# Fitting an antibody to ribosomal protein cS23

A lone cysteine lies in a strand near the C-terminus of small ribosomal subunit protein cS23 from Corallinoideae, the target of this antibody Fv.

Target: MKKFTFKILWLENNVALAIDHVVDHGYSPLTSYFFWPRNDAWVQIKTELDSKPWISENDKIDLLNKATAIINYWQENGKEKSILKAQNKFPEFIFCGNN

Starting Fv: VH: QVQLVQSGAEVKKPGSSVKVSCKASGGSIDDYAIGWVRQAPGQGLEWVGSVILLFGLKNYARKFQGRVTITADKSSNIAYMELTSLRFEDTAVYYCARTDLDLTHLFAALSLHYGVVWGQGTTVTVSS VL: QSALTQPPSASGSPGQSVTISCTGTYNDDNAYYYVSWYQQHAGKVPKLMIFEDSKRSSGVPDRFSGSKSGNTASLTVSGLQAEDEADYYCSSWALRANELVFGGGTKLTVL

The predicted pose of the binder on its target:
């Protein structure tokens, strides 16, 4: 059972990432949304996770690697790409975007 | 204080379109999410769609996709909901609402919860 | 199938407590984000009472409380008063469907 999940806003000019804690039959926000490339969302996520000493280092590394993968995929494919392709590539994440 | 004032009642024929306006006073509409909720006579609340202007995000209920367009004009501070191919079951009171943006809870902003302010409602009657 | 189920009616006598349930349909890892509760008196616009499962909106008396456990949210109205007679709706964002869902509503009668 996963402890964390990403919520992703898949936008034309940005991708936004937030992390939630997975709780009993639901989610609890861990972070706010951080926007790439409007800001350096990866650094913002790292700073936020580092401020939470109760999150294990292995979990932090895993989350940052996933953030890198999402950002790289959006950078390569996001401008005109359907949110459906992103959802298929990362079925474990929760996406919202223009419909 | 933000107030939302909606356009007046409309009577429309099946197959036509309606465009309901929602003017915000006391604040800029690009500072929040704008949503539209309808209520048929004697029925419950039903979400039509929401927009977050700051991010260009528009999200419509599947039931209305293809028939609804939600827009806004920042300069006039007016949001609009246009529903096309009207049917008898589209007879309802249509409410606009706004909610404050919260970067921690952007999905919640789409849900019209925090700081929500409602317009007075616009009755749309679809009759032959 | 994204749905929030409420009992169609509830009742109580003045001074008593009444709890209204709101249960989500799960297909999987579920599905609903924060729950809100709305009060609507006949002929009036809806009023937000509870947001983020349990937080009271500004001006809402503390006799209104919300909670969530598992796939069920609850609105409890304690110290029931005549003005509490209204329709009550829960709502939540259905994460996989990407849409806001309202419950069917509960008509609360004060006896």

All structures and outcomes here are computed estimates, and none has been measured. Numbering is sequential along each chain. Antibody residues are marked VH or VL, and each mutant is compared with the template, the best design so far.

## 1. CDR-H3 and CDR-L1

Problem: VH Leu103 hydrogen-bonds to target Tyr33, backbone to backbone, while VL Asp29 has no steady partner. What follows from VH p.Leu103Gly with VL p.Asp29Val?

Solution: A predicted loss, with no reliable pose. Glycine may loosen the loop, though either substitution could be responsible.

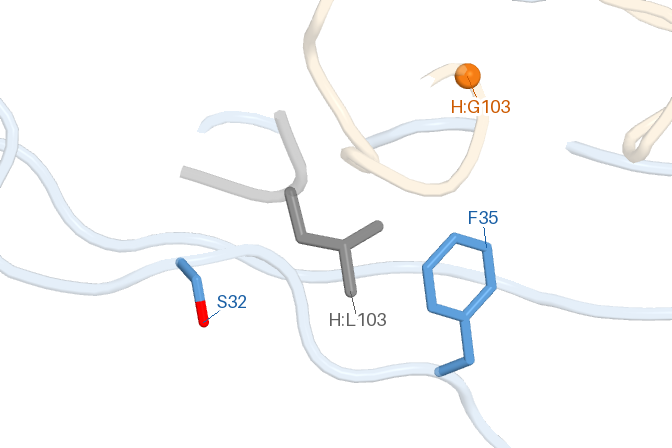
VH p.Leu103Gly, overlaid on the template's pose near target Ser32 and Phe35, with the old side chain gray, the new orange and the target blue. The close-ups each come from a single predicted structure, whose polar contacts are dashed; the text follows the consensus of the predictions, so the two can differ.

## 2. CDR-H2

Problem: VH Phe55 rests against target Phe35. What does VH p.Phe55Tyr do?

Solution: Predicted binding is essentially unchanged, so the template stays. Tyrosine keeps that contact and reaches target Arg38, apparently without benefit.

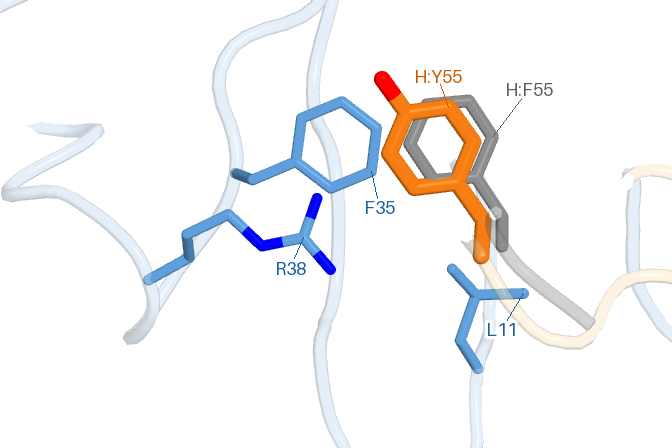
VH p.Phe55Tyr with target Leu11, Phe35 and Arg38.

## 3. CDR-H2, CDR-H3 and CDR-L1

Problem: VH Phe55 touches target Phe35. VH Leu106 covers target Leu9, Tyr33 and Phe35; VH Phe107 covers target Leu9, Tyr33 and Ile94 through Cys96. VL Tyr33 meets target Lys7 and Tyr27. How do VH p.Phe55Trp, p.Leu106Phe and p.Phe107Arg fare with VL p.Tyr33Lys?

Solution: This mutant is expected to be a much weaker binder, and its placement is uncertain. Arginine on a hydrophobic patch is one plausible cause among several.

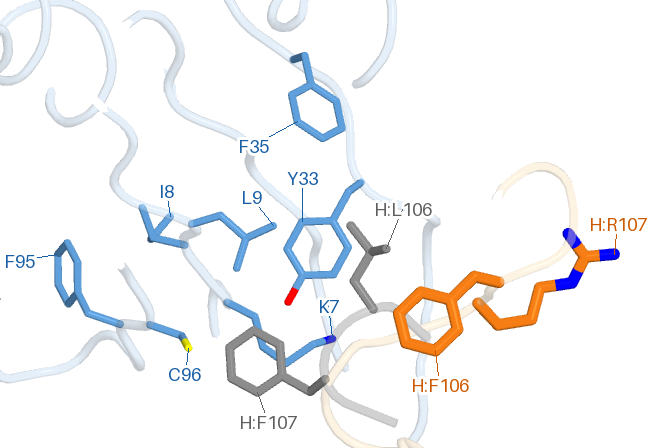
VH p.Phe107Arg and p.Leu106Phe, overlaid on the template's pose near target Leu9, Tyr33, Phe35 and Cys96.

## 4. CDR-L1

Problem: VL Tyr34 grazes target Pro29. What comes of VL p.Tyr34Ile?

Solution: The prediction hardly moves, and the template stands. Isoleucine finds no steady contact, and VH Gln65 and VL Tyr33 each lose an interaction. The ring seems to contribute little here.

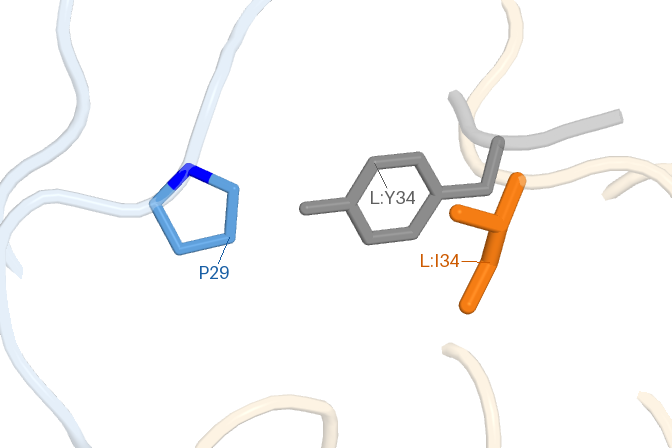
VL p.Tyr34Ile with target Pro29.

## 5. CDR-H2, CDR-H3 and CDR-L1

Problem: VH Leu57 lies against target Leu11 and Gly97, and VH Leu106 against target Leu9, Tyr33 and Phe35. VL Tyr26 has no steady contact; VL Tyr34 skims target Pro29. What about VH p.Leu57Thr and p.Leu106Lys with VL p.Tyr26Thr and p.Tyr34Arg?

Solution: A large predicted loss follows, without a dependable pose. Trading both leucines for polar residues probably sacrifices hydrophobic packing.

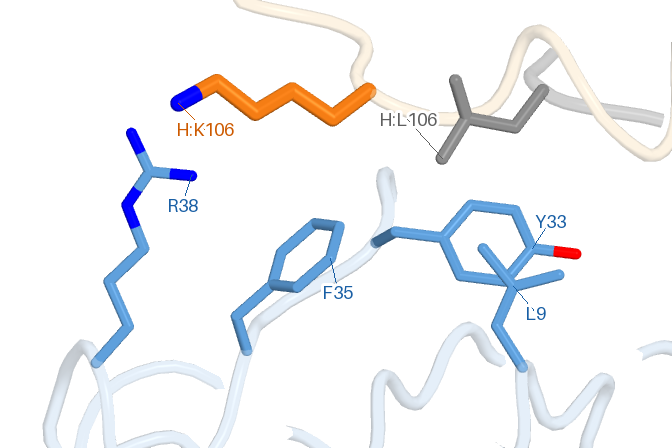
VH p.Leu106Lys, overlaid on the template's pose near target Leu9, Tyr33 and Phe35.

## 6. CDR-H2, CDR-H3 and CDR-L1

Problem: VH Asn59 hydrogen-bonds to target Asn99 and the Gly97 backbone. VH Phe55 and Leu106 share target Phe35, while VL Tyr26 is unengaged. What results from VH p.Phe55Leu, p.Asn59Asp and p.Leu106Gln with VL p.Tyr26Arg?

Solution: The model predicts a large loss and cannot place the Fv confidently. Glutamine may suit the hydrophobic patch poorly, and aspartate lacks asparagine's hydrogen-bond donor.

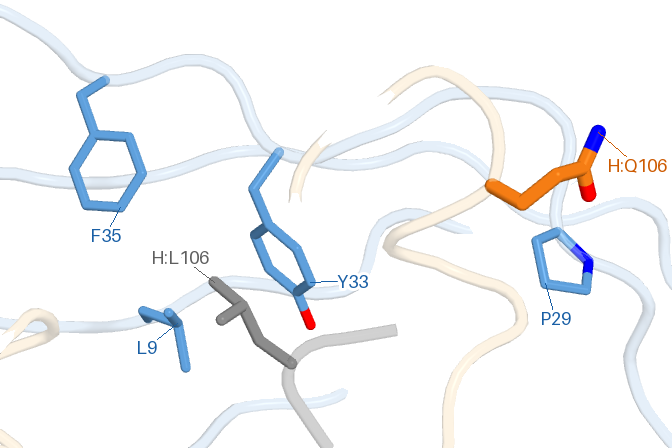
VH p.Leu106Gln, overlaid on the template's pose near target Leu9, Tyr33 and Phe35.

## 7. CDR-H2, CDR-H3 and CDR-L1

Problem: VH Leu57 and Asn59 both meet target Gly97, VH Phe107 spans target Leu9 and Cys96, and VL Asn30 lacks a steady partner. How do VH p.Leu57Phe, p.Asn59Asp and p.Phe107Val fare with VL p.Asn30His?

Solution: A much weaker binder is expected, with no trustworthy pose. Valine may be too short to replace the ring, though its effect is not isolated.

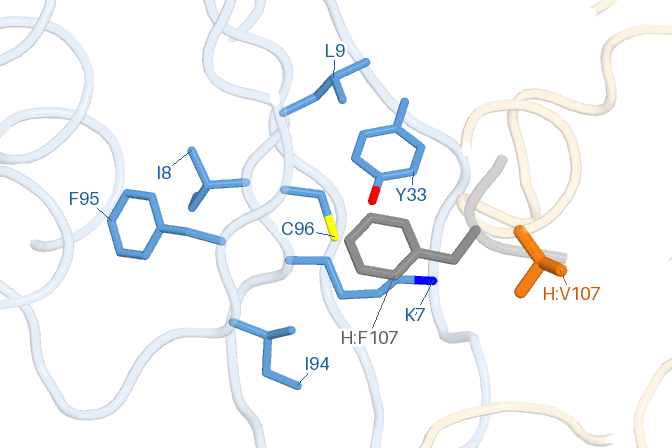
VH p.Phe107Val with target Leu9, Tyr33, Phe95 and Cys96.

## 8. CDR-H2 and CDR-L1

Problem: The VH Lys58 backbone bonds to target Asn98 and Asn99. VL Tyr33 touches target Lys7 and Tyr27; VL Asp29 and Asn30 hold nothing steadily. What follows from VH p.Lys58Gln with VL p.Asp29Met, p.Asn30Tyr and p.Tyr33Ile?

Solution: This is a predicted loss. The pose is uncertain, so contacts cannot explain it.

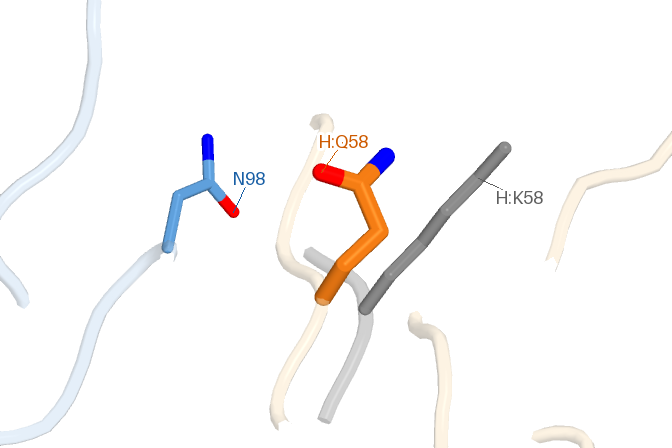
VH p.Lys58Gln with target Asn98.

## 9. CDR-L1

Problem: VL Tyr33 leans on target Lys7 and Tyr27. What does VL p.Tyr33Asp do?

Solution: A predicted gain makes this the new template. Aspartate forms a salt bridge with target Lys7, and matching that charge probably outweighs the lost packing. VH Thr104 gains a hydrogen bond to target Ser32 and VL Arg96 one to the target Phe93 backbone, while VH Asn59 loses its bond to target Asn99.

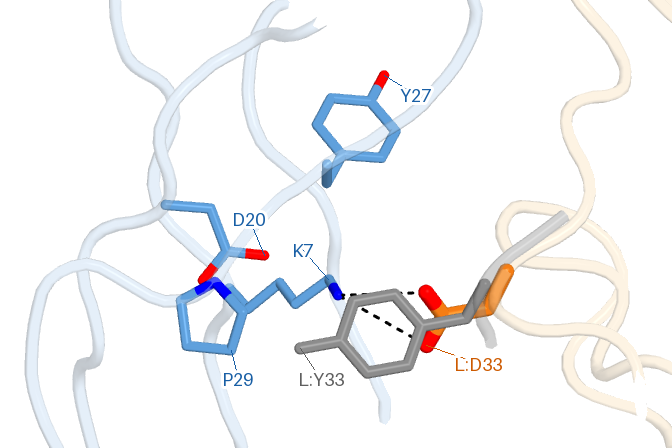
VL p.Tyr33Asp with target Lys7 and Tyr27.

## 10. CDR-H2, CDR-H3, CDR-L2 and CDR-L3

Problem: VH Leu103 pairs with the target Tyr33 backbone. VL Asn98 bonds to the target Phe95 backbone and touches target Cys96. VH Leu54 and VL Ser57 have no steady contacts. What about VH p.Leu54Met and p.Leu103Tyr with VL p.Ser57Pro and p.Asn98Glu?

Solution: The mutant is expected to be a stronger binder, and all these substitutions carry forward. VH Tyr103 keeps the backbone bond and adds packing on target Phe35. VL Glu98 exchanges the old contacts for a hydrogen bond to target Gln87. VH Met54 brushes target Arg38, and VL Pro57 remains unengaged. The tyrosine and glutamate are plausible contributors, but neither is tested alone.

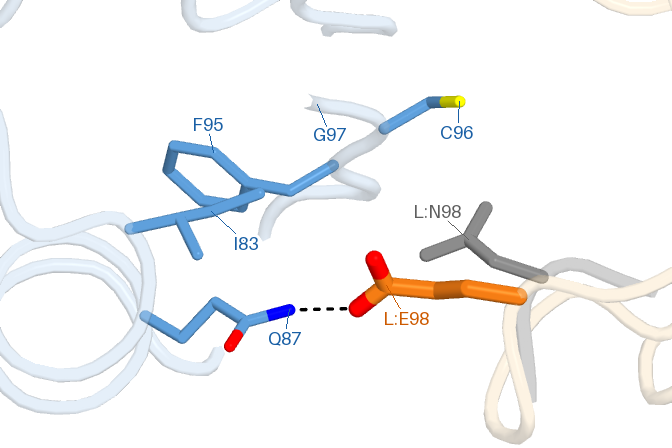
VL p.Asn98Glu with target Gln87, Phe95 and Cys96.

## 11. CDR-H2, CDR-H3 and CDR-L1

Problem: VH Leu57 touches target Leu11, Gly97 and Asn98. VH Tyr103 and Leu106 both engage target Tyr33 and Phe35, and VL Tyr34 now bonds to the target Tyr27 backbone. What results from VH p.Leu57Met, p.Tyr103Gln and p.Leu106Arg with VL p.Tyr34Phe?

Solution: The predicted loss is large, and no convincing pose emerges. Polar side chains around target Phe35 are a likely burden.

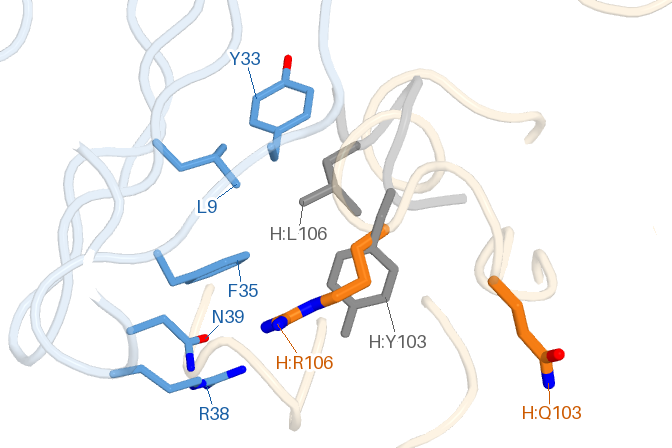
VH p.Leu106Arg and p.Tyr103Gln, overlaid on the template's pose near target Leu9, Tyr33 and Phe35.

## 12. CDR-H3 and CDR-L1

Problem: VH Phe107 covers target Lys7 through Leu9, Tyr33 and Ile94 through Cys96. VL Asn30 now bonds to the target Gly26 backbone and touches target Tyr27. How does VH p.Phe107Trp fare with VL p.Asn30Pro?

Solution: Expect a weaker binder. Tryptophan loses target Ile8 and Leu9, suggesting that the larger ring fits less well. Proline packs along target His25 through Tyr27, but its missing hydrogen bond may also matter.

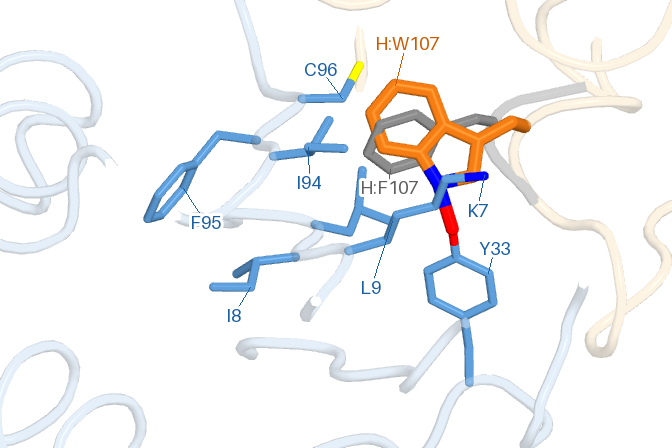
VH p.Phe107Trp with target Ile8, Leu9, Tyr33 and Cys96.

## 13. CDR-H2 and CDR-L3

Problem: VH Met54 grazes target Arg38, and VL Glu98 hydrogen-bonds to target Gln87. What comes of VH p.Met54Tyr with VL p.Glu98Leu?

Solution: The pair gives a large predicted loss. Tyrosine packs against target Arg38 and leucine against target Cys96. Losing the glutamate's bond may contribute, but the contacts hardly explain so steep a drop.

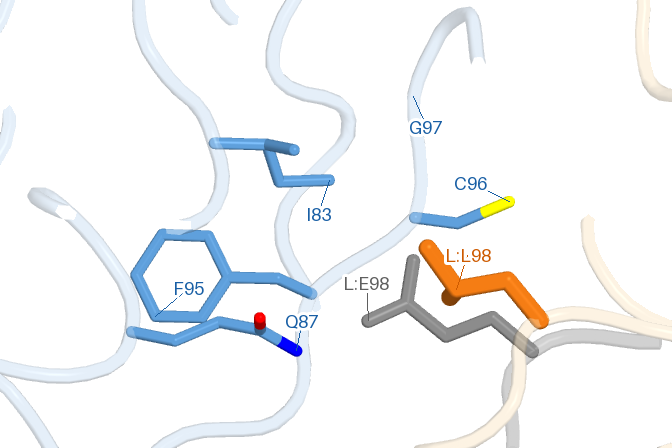
VL p.Glu98Leu with target Gln87 and Cys96.

## 14. CDR-H2 and CDR-H3

Problem: The VH Gly56 backbone bonds to target Asn98, while VH Ser111 has no steady contact. What follows from VH p.Gly56Arg and p.Ser111Gly?

Solution: Both join the template on a predicted gain. Arginine keeps the backbone bond and adds a salt bridge to target Glu12, while VL Tyr34 settles against target Pro29. Charge pairing is the likeliest reason, though the unengaged glycine could help indirectly.

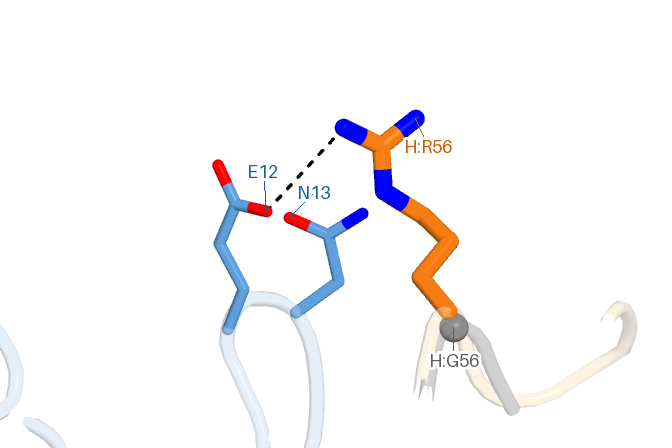
VH p.Gly56Arg with target Glu12 and Asn13.

## 15. CDR-H3 and CDR-L1

Problem: VH Tyr103 bonds to the target Tyr33 backbone and packs on target Phe35. VL Asn30 currently lacks a steady partner. What about VH p.Tyr103Gly with VL p.Asn30Arg?

Solution: This is expected to be a weaker binder. Arginine touches target Val22, Gly26 and Tyr27 and bonds to the target Val23 and Gly26 backbones. Glycine keeps its backbone bond but loses target Phe35, and VH Thr104 loses its bond to target Ser32. As in mutant 1, glycine may leave CDR-H3 too loose.

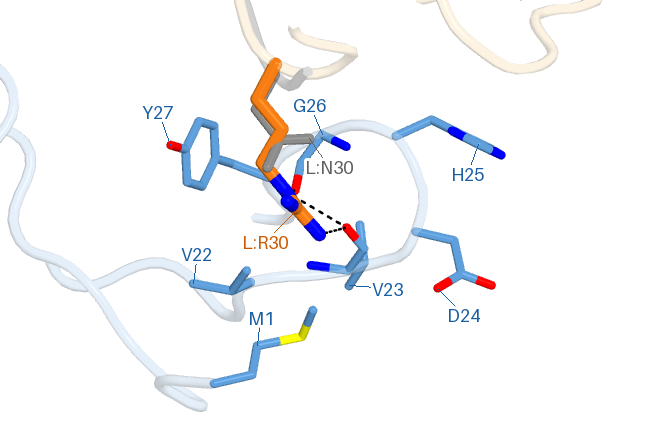
VL p.Asn30Arg with target Val22, Val23, Gly26 and Tyr27.

## What the predictions favor

Mutant 14 is the best design overall, with a confidently modelled interface and a large predicted gain over the start. It carries VH p.Leu54Met, p.Gly56Arg, p.Leu103Tyr and p.Ser111Gly, plus VL p.Tyr33Asp, p.Ser57Pro and p.Asn98Glu.

Final Fv: VH: QVQLVQSGAEVKKPGSSVKVSCKASGGSIDDYAIGWVRQAPGQGLEWVGSVILMFRLKNYARKFQGRVTITADKSSNIAYMELTSLRFEDTAVYYCARTDLDYTHLFAALGLHYGVVWGQGTTVTVSS VL: QSALTQPPSASGSPGQSVTISCTGTYNDDNAYDYVSWYQQHAGKVPKLMIFEDSKRPSGVPDRFSGSKSGNTASLTVSGLQAEDEADYYCSSWALRAEELVFGGGTKLTVL

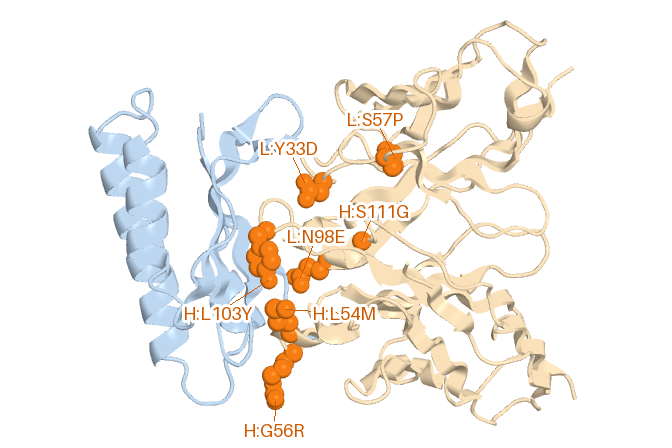
The final complex, with the target pale blue, the Fv pale orange and side chains that differ from the start as orange spheres.

The predictions favor a hydrophobic center: VH Leu106 and Phe107 over target Leu9, Tyr33, Phe35 and Ile94 through Cys96, with aromatic rings at VH 55 and 103 beside target Phe35. VH Leu57 covers target Leu11, while neighboring residues hydrogen-bond to target Gly97 through Asn99.

Around that center, they favor polar partners: VL Asp33 for target Lys7, VH Arg56 for target Glu12 and VL Glu98 for target Gln87. Only the aspartate's predicted gain is shown in isolation.

They discourage replacing VH Leu106 or Phe107, especially with charged residues, and placing glycine at VH 103 or aspartate at VH 59, although each of these was tried only alongside other substitutions.